Q: What is the target?

A: A replication-relaxation family protein from Mycobacterium avium, possibly just one domain of it. The binder is a nanobody.

Q: These are the sequences, each numbered sequentially along its chain.

Target: MTTPNTGGSDRLHVVLLRLLADHHNALTTAQLRDLATEDLDRVGGVPLVNEVVYRALRTLLRRGTVRRHRSGGRHVQWSLTPSGRAAVHTESRAQ

Starting nanobody: QVKLEESGGGSVQTGGSLRLTCAASGRLSSNSAMGWFRQAPGKEREFVSGIDRKYGLTGYADSVKGRFTISRDNAKNTVDLQMNSLKPEDTAIYYCAARDSIGTLSDPERYDYWGQGTQVTVSS

Predicted structure:
Amino acid sequence: MTTPNTGGSDRLHVVLLRLLADHHNALTTAQLRDLATEDLDRVGGVPLVNEVVYRALRTLLRRGTVRRHRSGGRHVQWSLTPSGRAAVHTESRAQ
Amino acid sequence: QVKLEESGGGSVQTGGSLRLTCAASGRLSSNSAMGWFRQAPGKEREFVSGIDRKYGLTGYADSVKGRFTISRDNAKNTVDLQMNSLKPEDTAIYYCAARDSIGTLSDPERYDYWGQGTQVTVSS
């Protein structure tokens, strides 16, 4: 028995998956925060901090929709898994 | 106010190439993005490719990956779409679009400015 975390979590997850699907390269947490901030601000959202974005990415990682990469040992990068790409398609069609 | 003008459309045979250019007049911020969308008769408008100004990140629809290349000239405020290995299913009106923010590339509702479109026709 757990209540879902609200505060824009579902919307943030959708935006993060879309960003990863839209872009050719894997993206860092900071790039995802920066890119997601502009899209979420259009709906009157609260400014994003890295911790919130990172926690959302960890949730997506646990769900198997994103993959974590460590390249060069400096900043982690994120990309979609096949399951994540399928999830983006389903969300787009529901719109 | 930004205005977009597409050029480079036309007719070509299967396997041919075309290069589209979009020129933006007016001021786009350093946090802007530009993209290409297309619409074939009887179909919905679909994302083709996009590029942001801040990071230079690019994106492509699955149907064009490996065949199309997007590039940006920040000094001229233009974006080019090089289209190689063209197929009849690439036939559509191609629209340039711009947003004065970075973010997702594939969502047409995020784009504030649109060109009038240029026809691309690929014959067998």

Where is the site?

A: On a largely helical, acidic surface that includes the target's Asp22, Asp34, Glu38 and Asp39, with His23 and His24 in a loop. Every structure and binding outcome here is a prediction, not a measurement.

Q: Each step alters the nanobody and is compared with the best design so far. What does asparagine 31 to arginine do?

A: The modelled interface improves, and the substitution is kept. In CDR1, Asn31 only grazes the target's Glu38, whereas arginine forms a salt bridge with its Asp34, which may help in this background.

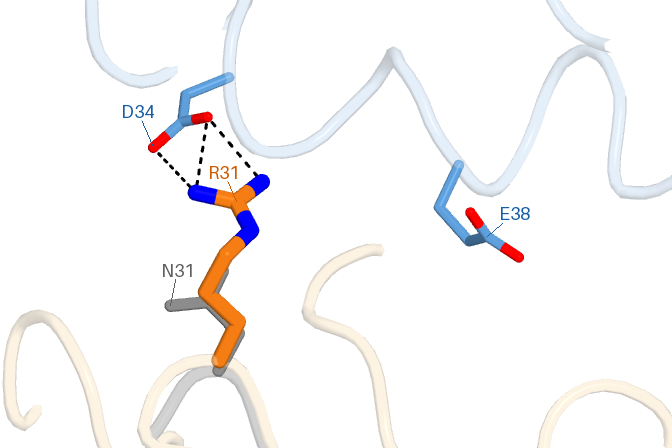
Asparagine 31 to arginine near the target's Asp34 and Glu38, with the old side chain gray, the new one orange and target residues blue. In every panel, a dashed line is a polar contact in that particular model; the text follows the consensus of the predictions, so the two can differ.

Q: And threonine 58 to valine with aspartate 107 to valine?

A: Predicted binding is improved, so both carry forward. Position 58 in CDR2 keeps its backbone hydrogen bond to the target's His24, and position 107 in CDR3 has no stable contact either way. The contacts do not explain the gain.

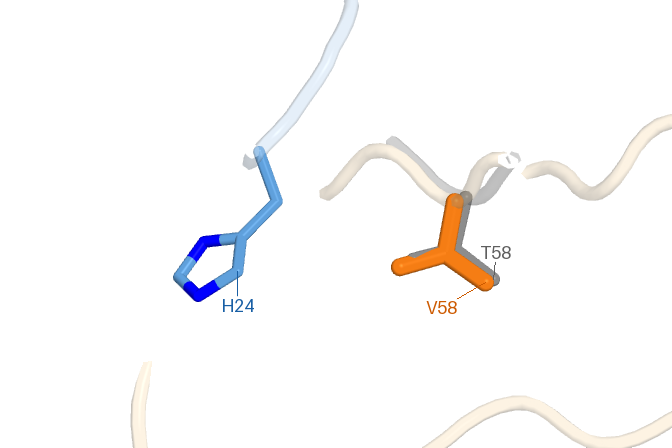
Threonine 58 to valine beside the target's His24.

Q: What about leucine 57 to threonine, arginine 99 to asparagine and leucine 105 to lysine?

A: The modelled interface deteriorates sharply, with no reliable binding pose. Previously, both leucines rest against the target's His23, and Arg99 in CDR3 pairs with its Asp39. Losing nonpolar packing or that salt bridge could be responsible.

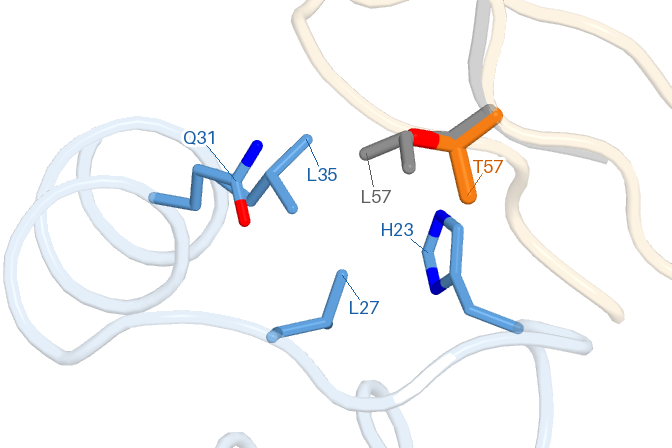
Leucine 57 to threonine, overlaid on the earlier design's pose, with the target's His23, Leu27, Gln31 and Leu35.

Q: Glutamate 109 to alanine?

A: Predicted binding is essentially unchanged, and glutamate stays. Neither side chain holds a contact with the target from this CDR3 position.

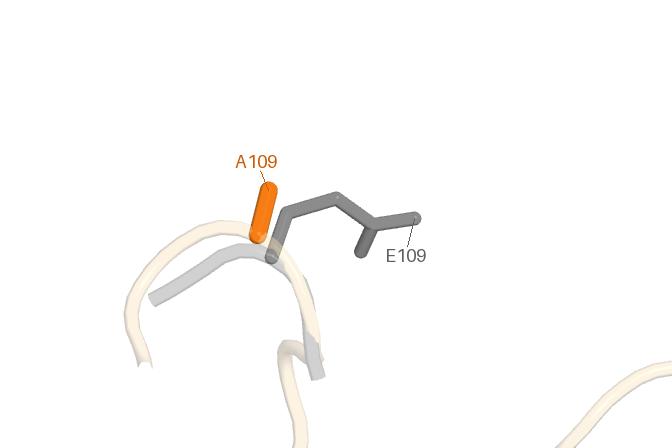
Glutamate 109 to alanine, with no target residue close enough to draw.

Q: How do arginine 99 to glutamate, isoleucine 102 to methionine and arginine 110 to methionine fare?

A: The set is computed to be strongly unfavorable. The salt bridges from both arginines to the target's Asp39 disappear, and Glu99 and Met110 engage its Arg42 instead. Met102 still lies against the target's Leu35 but loses its Asp34. The new contacts apparently cannot replace the charge pairing at Asp39.

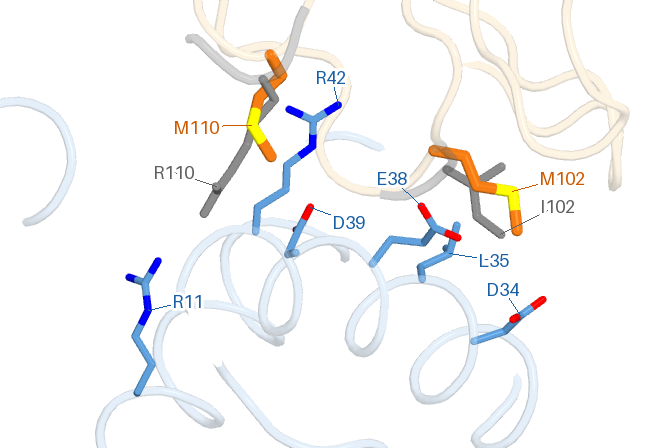
Isoleucine 102 and arginine 110 to methionine, with target residues including Leu35, Asp39 and Arg42.

Q: Arginine 99 to serine with serine 106 to glutamate?

A: Predicted binding is greatly reduced. Ser99 loses the bridge to the target's Asp39. The hydroxyl of the nanobody's Ser106 hydrogen-bonds to the target's Asp22, while glutamate keeps the backbone bond but puts negative charges together. Either substitution could be costly.

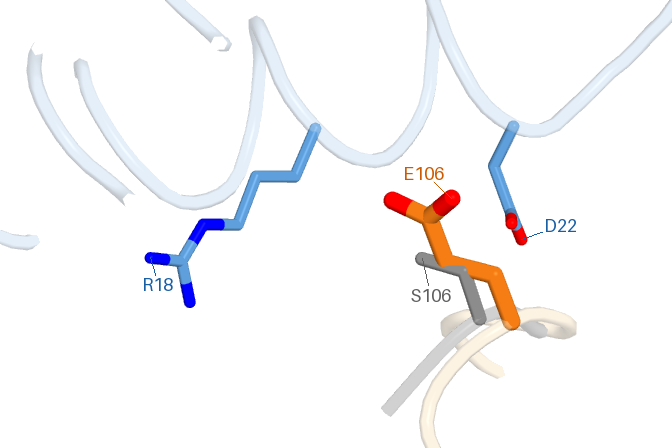
Serine 106 to glutamate near the target's Arg18 and Asp22.

Q: Leucine 28 to isoleucine with glutamate 109 to alanine?

A: The modelled interface holds about level, so neither is kept. Neither position engages the target steadily, before or after.

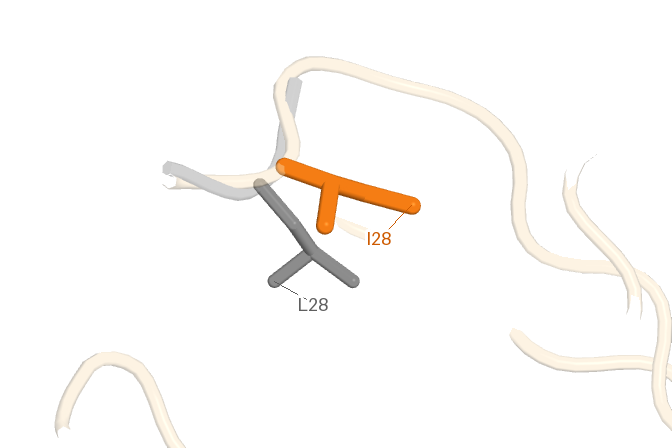
Leucine 28 to isoleucine, with no target residue in drawing range.

Q: What follows from tyrosine 55 to aspartate and arginine 99 to tyrosine?

A: The modelled interface deteriorates badly. Tyr55 in CDR2 lies against the target's Gln31 and Asp34, hydrogen-bonding to the latter. Aspartate merely brushes Gln31 and adds negative charge near an acidic patch. Meanwhile Tyr99 loses the bridge to the target's Asp39, so the blame cannot be assigned.

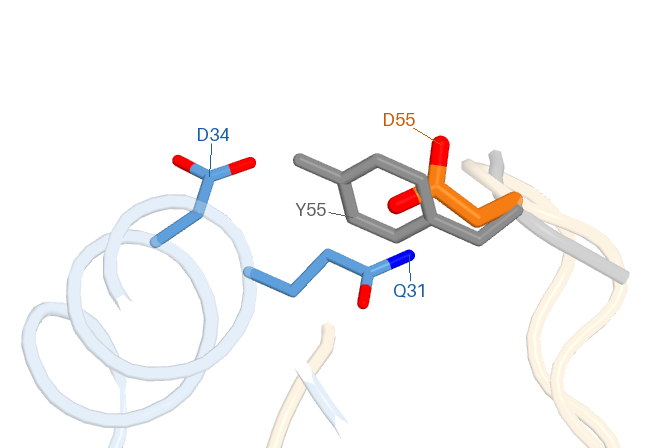
Tyrosine 55 to aspartate beside the target's Gln31 and Asp34.

Q: Serine 106 to arginine, alone?

A: Predicted binding is reduced by a wide margin. Arginine forms a salt bridge with the target's Asp22, but serine's backbone and side-chain hydrogen bonds to it vanish, as does the packing of the nanobody's Leu105 there. A close fit seems to matter more than opposite charge.

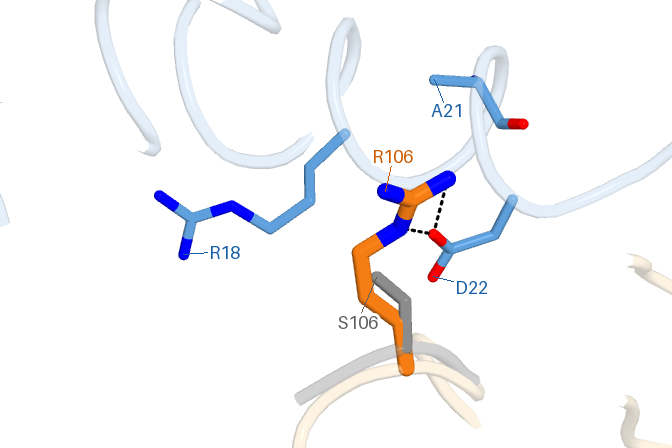
Serine 106 to arginine with the target's Arg18, Ala21 and Asp22.

Q: Isoleucine 102 to leucine with glycine 103 to leucine?

A: The pair is computed to be highly unfavorable, leaving no dependable pose. Ile102 sits against the target's Asp34 and Leu35, and Gly103 skims its Leu19, His23, Leu35 and Asp39. There may be no room for a side chain at 103, though the reshaping at 102 could also contribute.

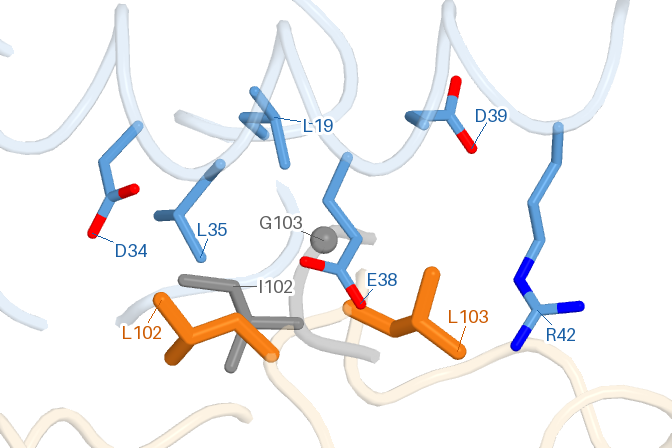
Isoleucine 102 and glycine 103 to leucine, with target residues including Leu19, Leu35 and Asp39.

Q: Leucine 28 to isoleucine by itself?

A: Predicted binding is about the same, and leucine stays. This CDR1 position has no lasting target contact with either isomer.

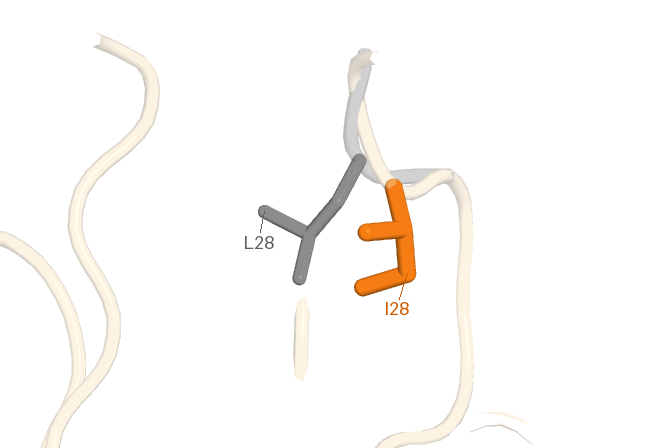
Leucine 28 to isoleucine, with no target residue near enough to show.

Q: Glycine 59 to leucine with serine 106 to proline?

A: The modelled interface deteriorates markedly. Leu59 in CDR2 presses against the target's Asp22, which glycine only grazes. Proline has neither a hydroxyl nor a backbone NH, and the hydrogen bonds from 106 to Asp22 are gone. The nanobody also loses Arg99's salt bridge and Thr104's packing against the target's Arg18 and Leu19, suggesting that CDR3 shifts.

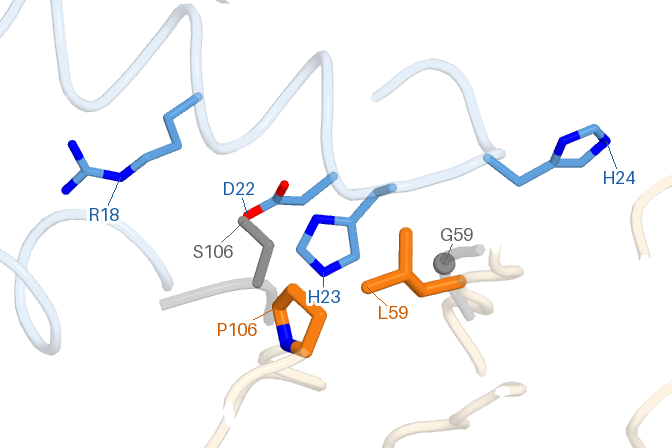
Glycine 59 to leucine and serine 106 to proline, with the target's Arg18, Asp22, His23 and His24.

Q: Aspartate 100 to arginine, glutamate 109 to alanine and aspartate 112 to arginine?

A: Predicted binding is improved, and all three are kept. None of these CDR3 positions contacts the target steadily, but the nanobody's Arg110 gains a salt bridge to the target's Asp41. A more positive loop plausibly suits the acidic surface, although Ala109 alone makes no clear difference earlier.

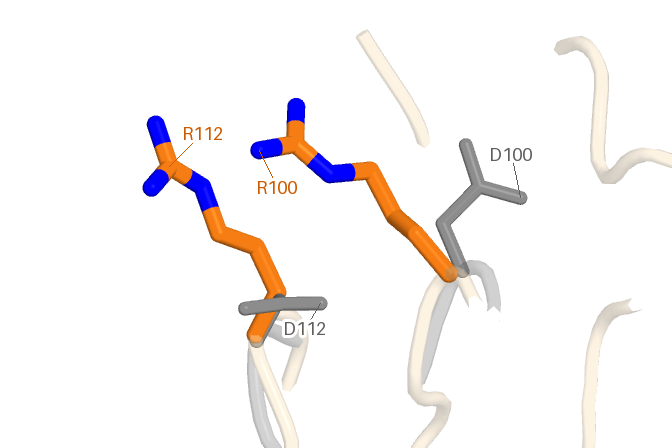
Aspartates 100 and 112 to arginine, with no target residue close enough to draw.

Q: Serine 101 to tyrosine, glycine 103 to leucine and arginine 110 to lysine?

A: Predicted binding is severely reduced, and no convincing pose emerges. Ser101 lies against the target's Glu38, so added bulk there or at 103 may crowd the site. Lysine keeps the charge at 110 but may not reproduce arginine's hold on the target's Asp39 and Asp41.

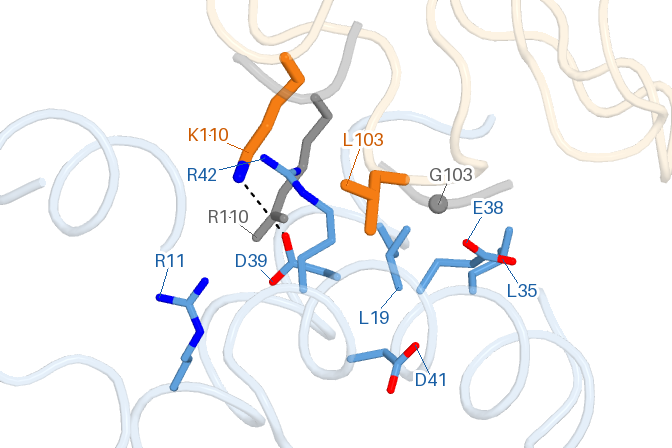
Arginine 110 to lysine and glycine 103 to leucine, with target residues including Leu35, Asp39 and Asp41.

Q: Serine 106 to leucine with arginine 110 to isoleucine?

A: This is computed to be very unfavorable. Leu106 touches the target's Asp22 without hydrogen-bonding, Ile110 loses Arg110's contacts, and the bridge from the nanobody's Arg99 goes too. Nonpolar side chains seem to be poor partners for these carboxylates.

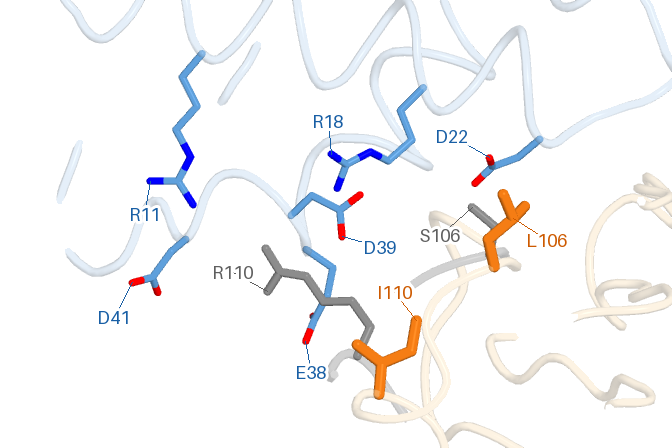
Arginine 110 to isoleucine and serine 106 to leucine, with target residues including Asp22, Asp39 and Asp41.

Q: Arginine 31 back to asparagine?

A: Predicted binding is roughly unchanged, and arginine stays. The bridge to the target's Asp34 is lost, so despite the first step it appears dispensable in this more positively charged design.

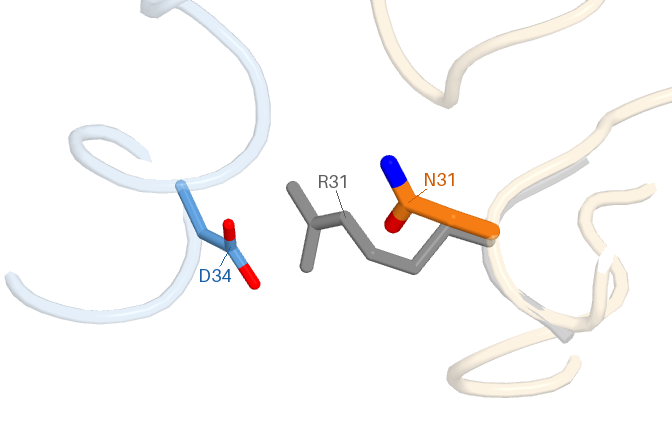
Arginine 31 to asparagine near the target's Asp34.

Q: Arginine 31 to serine with leucine 57 to tyrosine?

A: The modelled interface deteriorates. Ser31 loses the bridge to the target's Asp34. Tyr57 keeps leucine's packing against the target's His23 and Leu27 and hydrogen-bonds to its Gln31, but the nanobody's Tyr55 loses its packing on Gln31. Since that bridge seems dispensable, tyrosine is the likelier cause, though it is not tested alone.

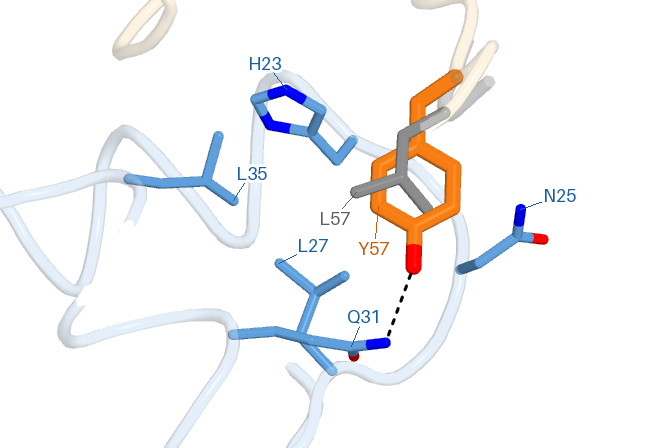
Leucine 57 to tyrosine among target residues including His23, Leu27 and Gln31.

Q: Which design is best overall?

A: The one carrying Arg31, Val58, Arg100, Val107, Ala109 and Arg112. Its predicted binding is greatly improved over the start, and its interface is modelled with confidence.

Final nanobody: QVKLEESGGGSVQTGGSLRLTCAASGRLSSRSAMGWFRQAPGKEREFVSGIDRKYGLVGYADSVKGRFTISRDNAKNTVDLQMNSLKPEDTAIYYCAARRSIGTLSVPARYRYWGQGTQVTVSS

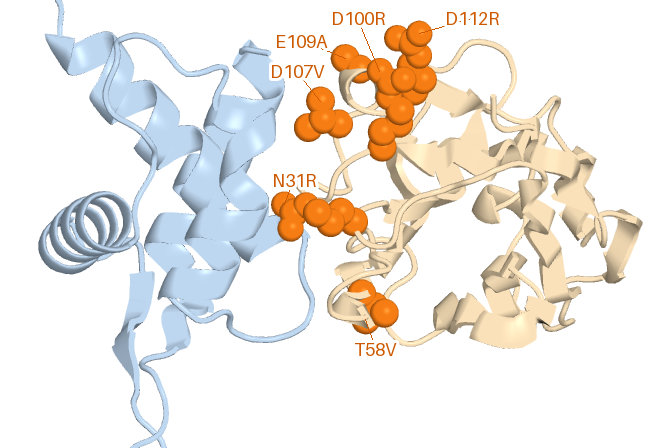
The final complex, with the target pale blue, the nanobody pale orange and side chains that differ from the start as orange spheres.

Q: What does this target want from a binder?

A: The predictions favor a positively charged CDR3 with a close fit. Arg99 and Arg110 pair with the target's Asp39, and Arg110 also reaches its Asp41. Small hydroxyl side chains supply hydrogen bonds, Thr104 to the target's Asp39 and Ser106 to its Asp22. The nanobody's Leu57, Ile102 and Leu105 cover the target's His23, Leu27 and Leu35, while Lys54 and Tyr55 engage its Asp34 and the backbone at 58 binds its His24.

The predictions argue against replacing Ser106, even with a positive residue. They also disfavor removing the arginines at 99 and 110, adding bulk at 103, or putting acidic side chains opposite the target's aspartates, though that evidence comes from combined substitutions.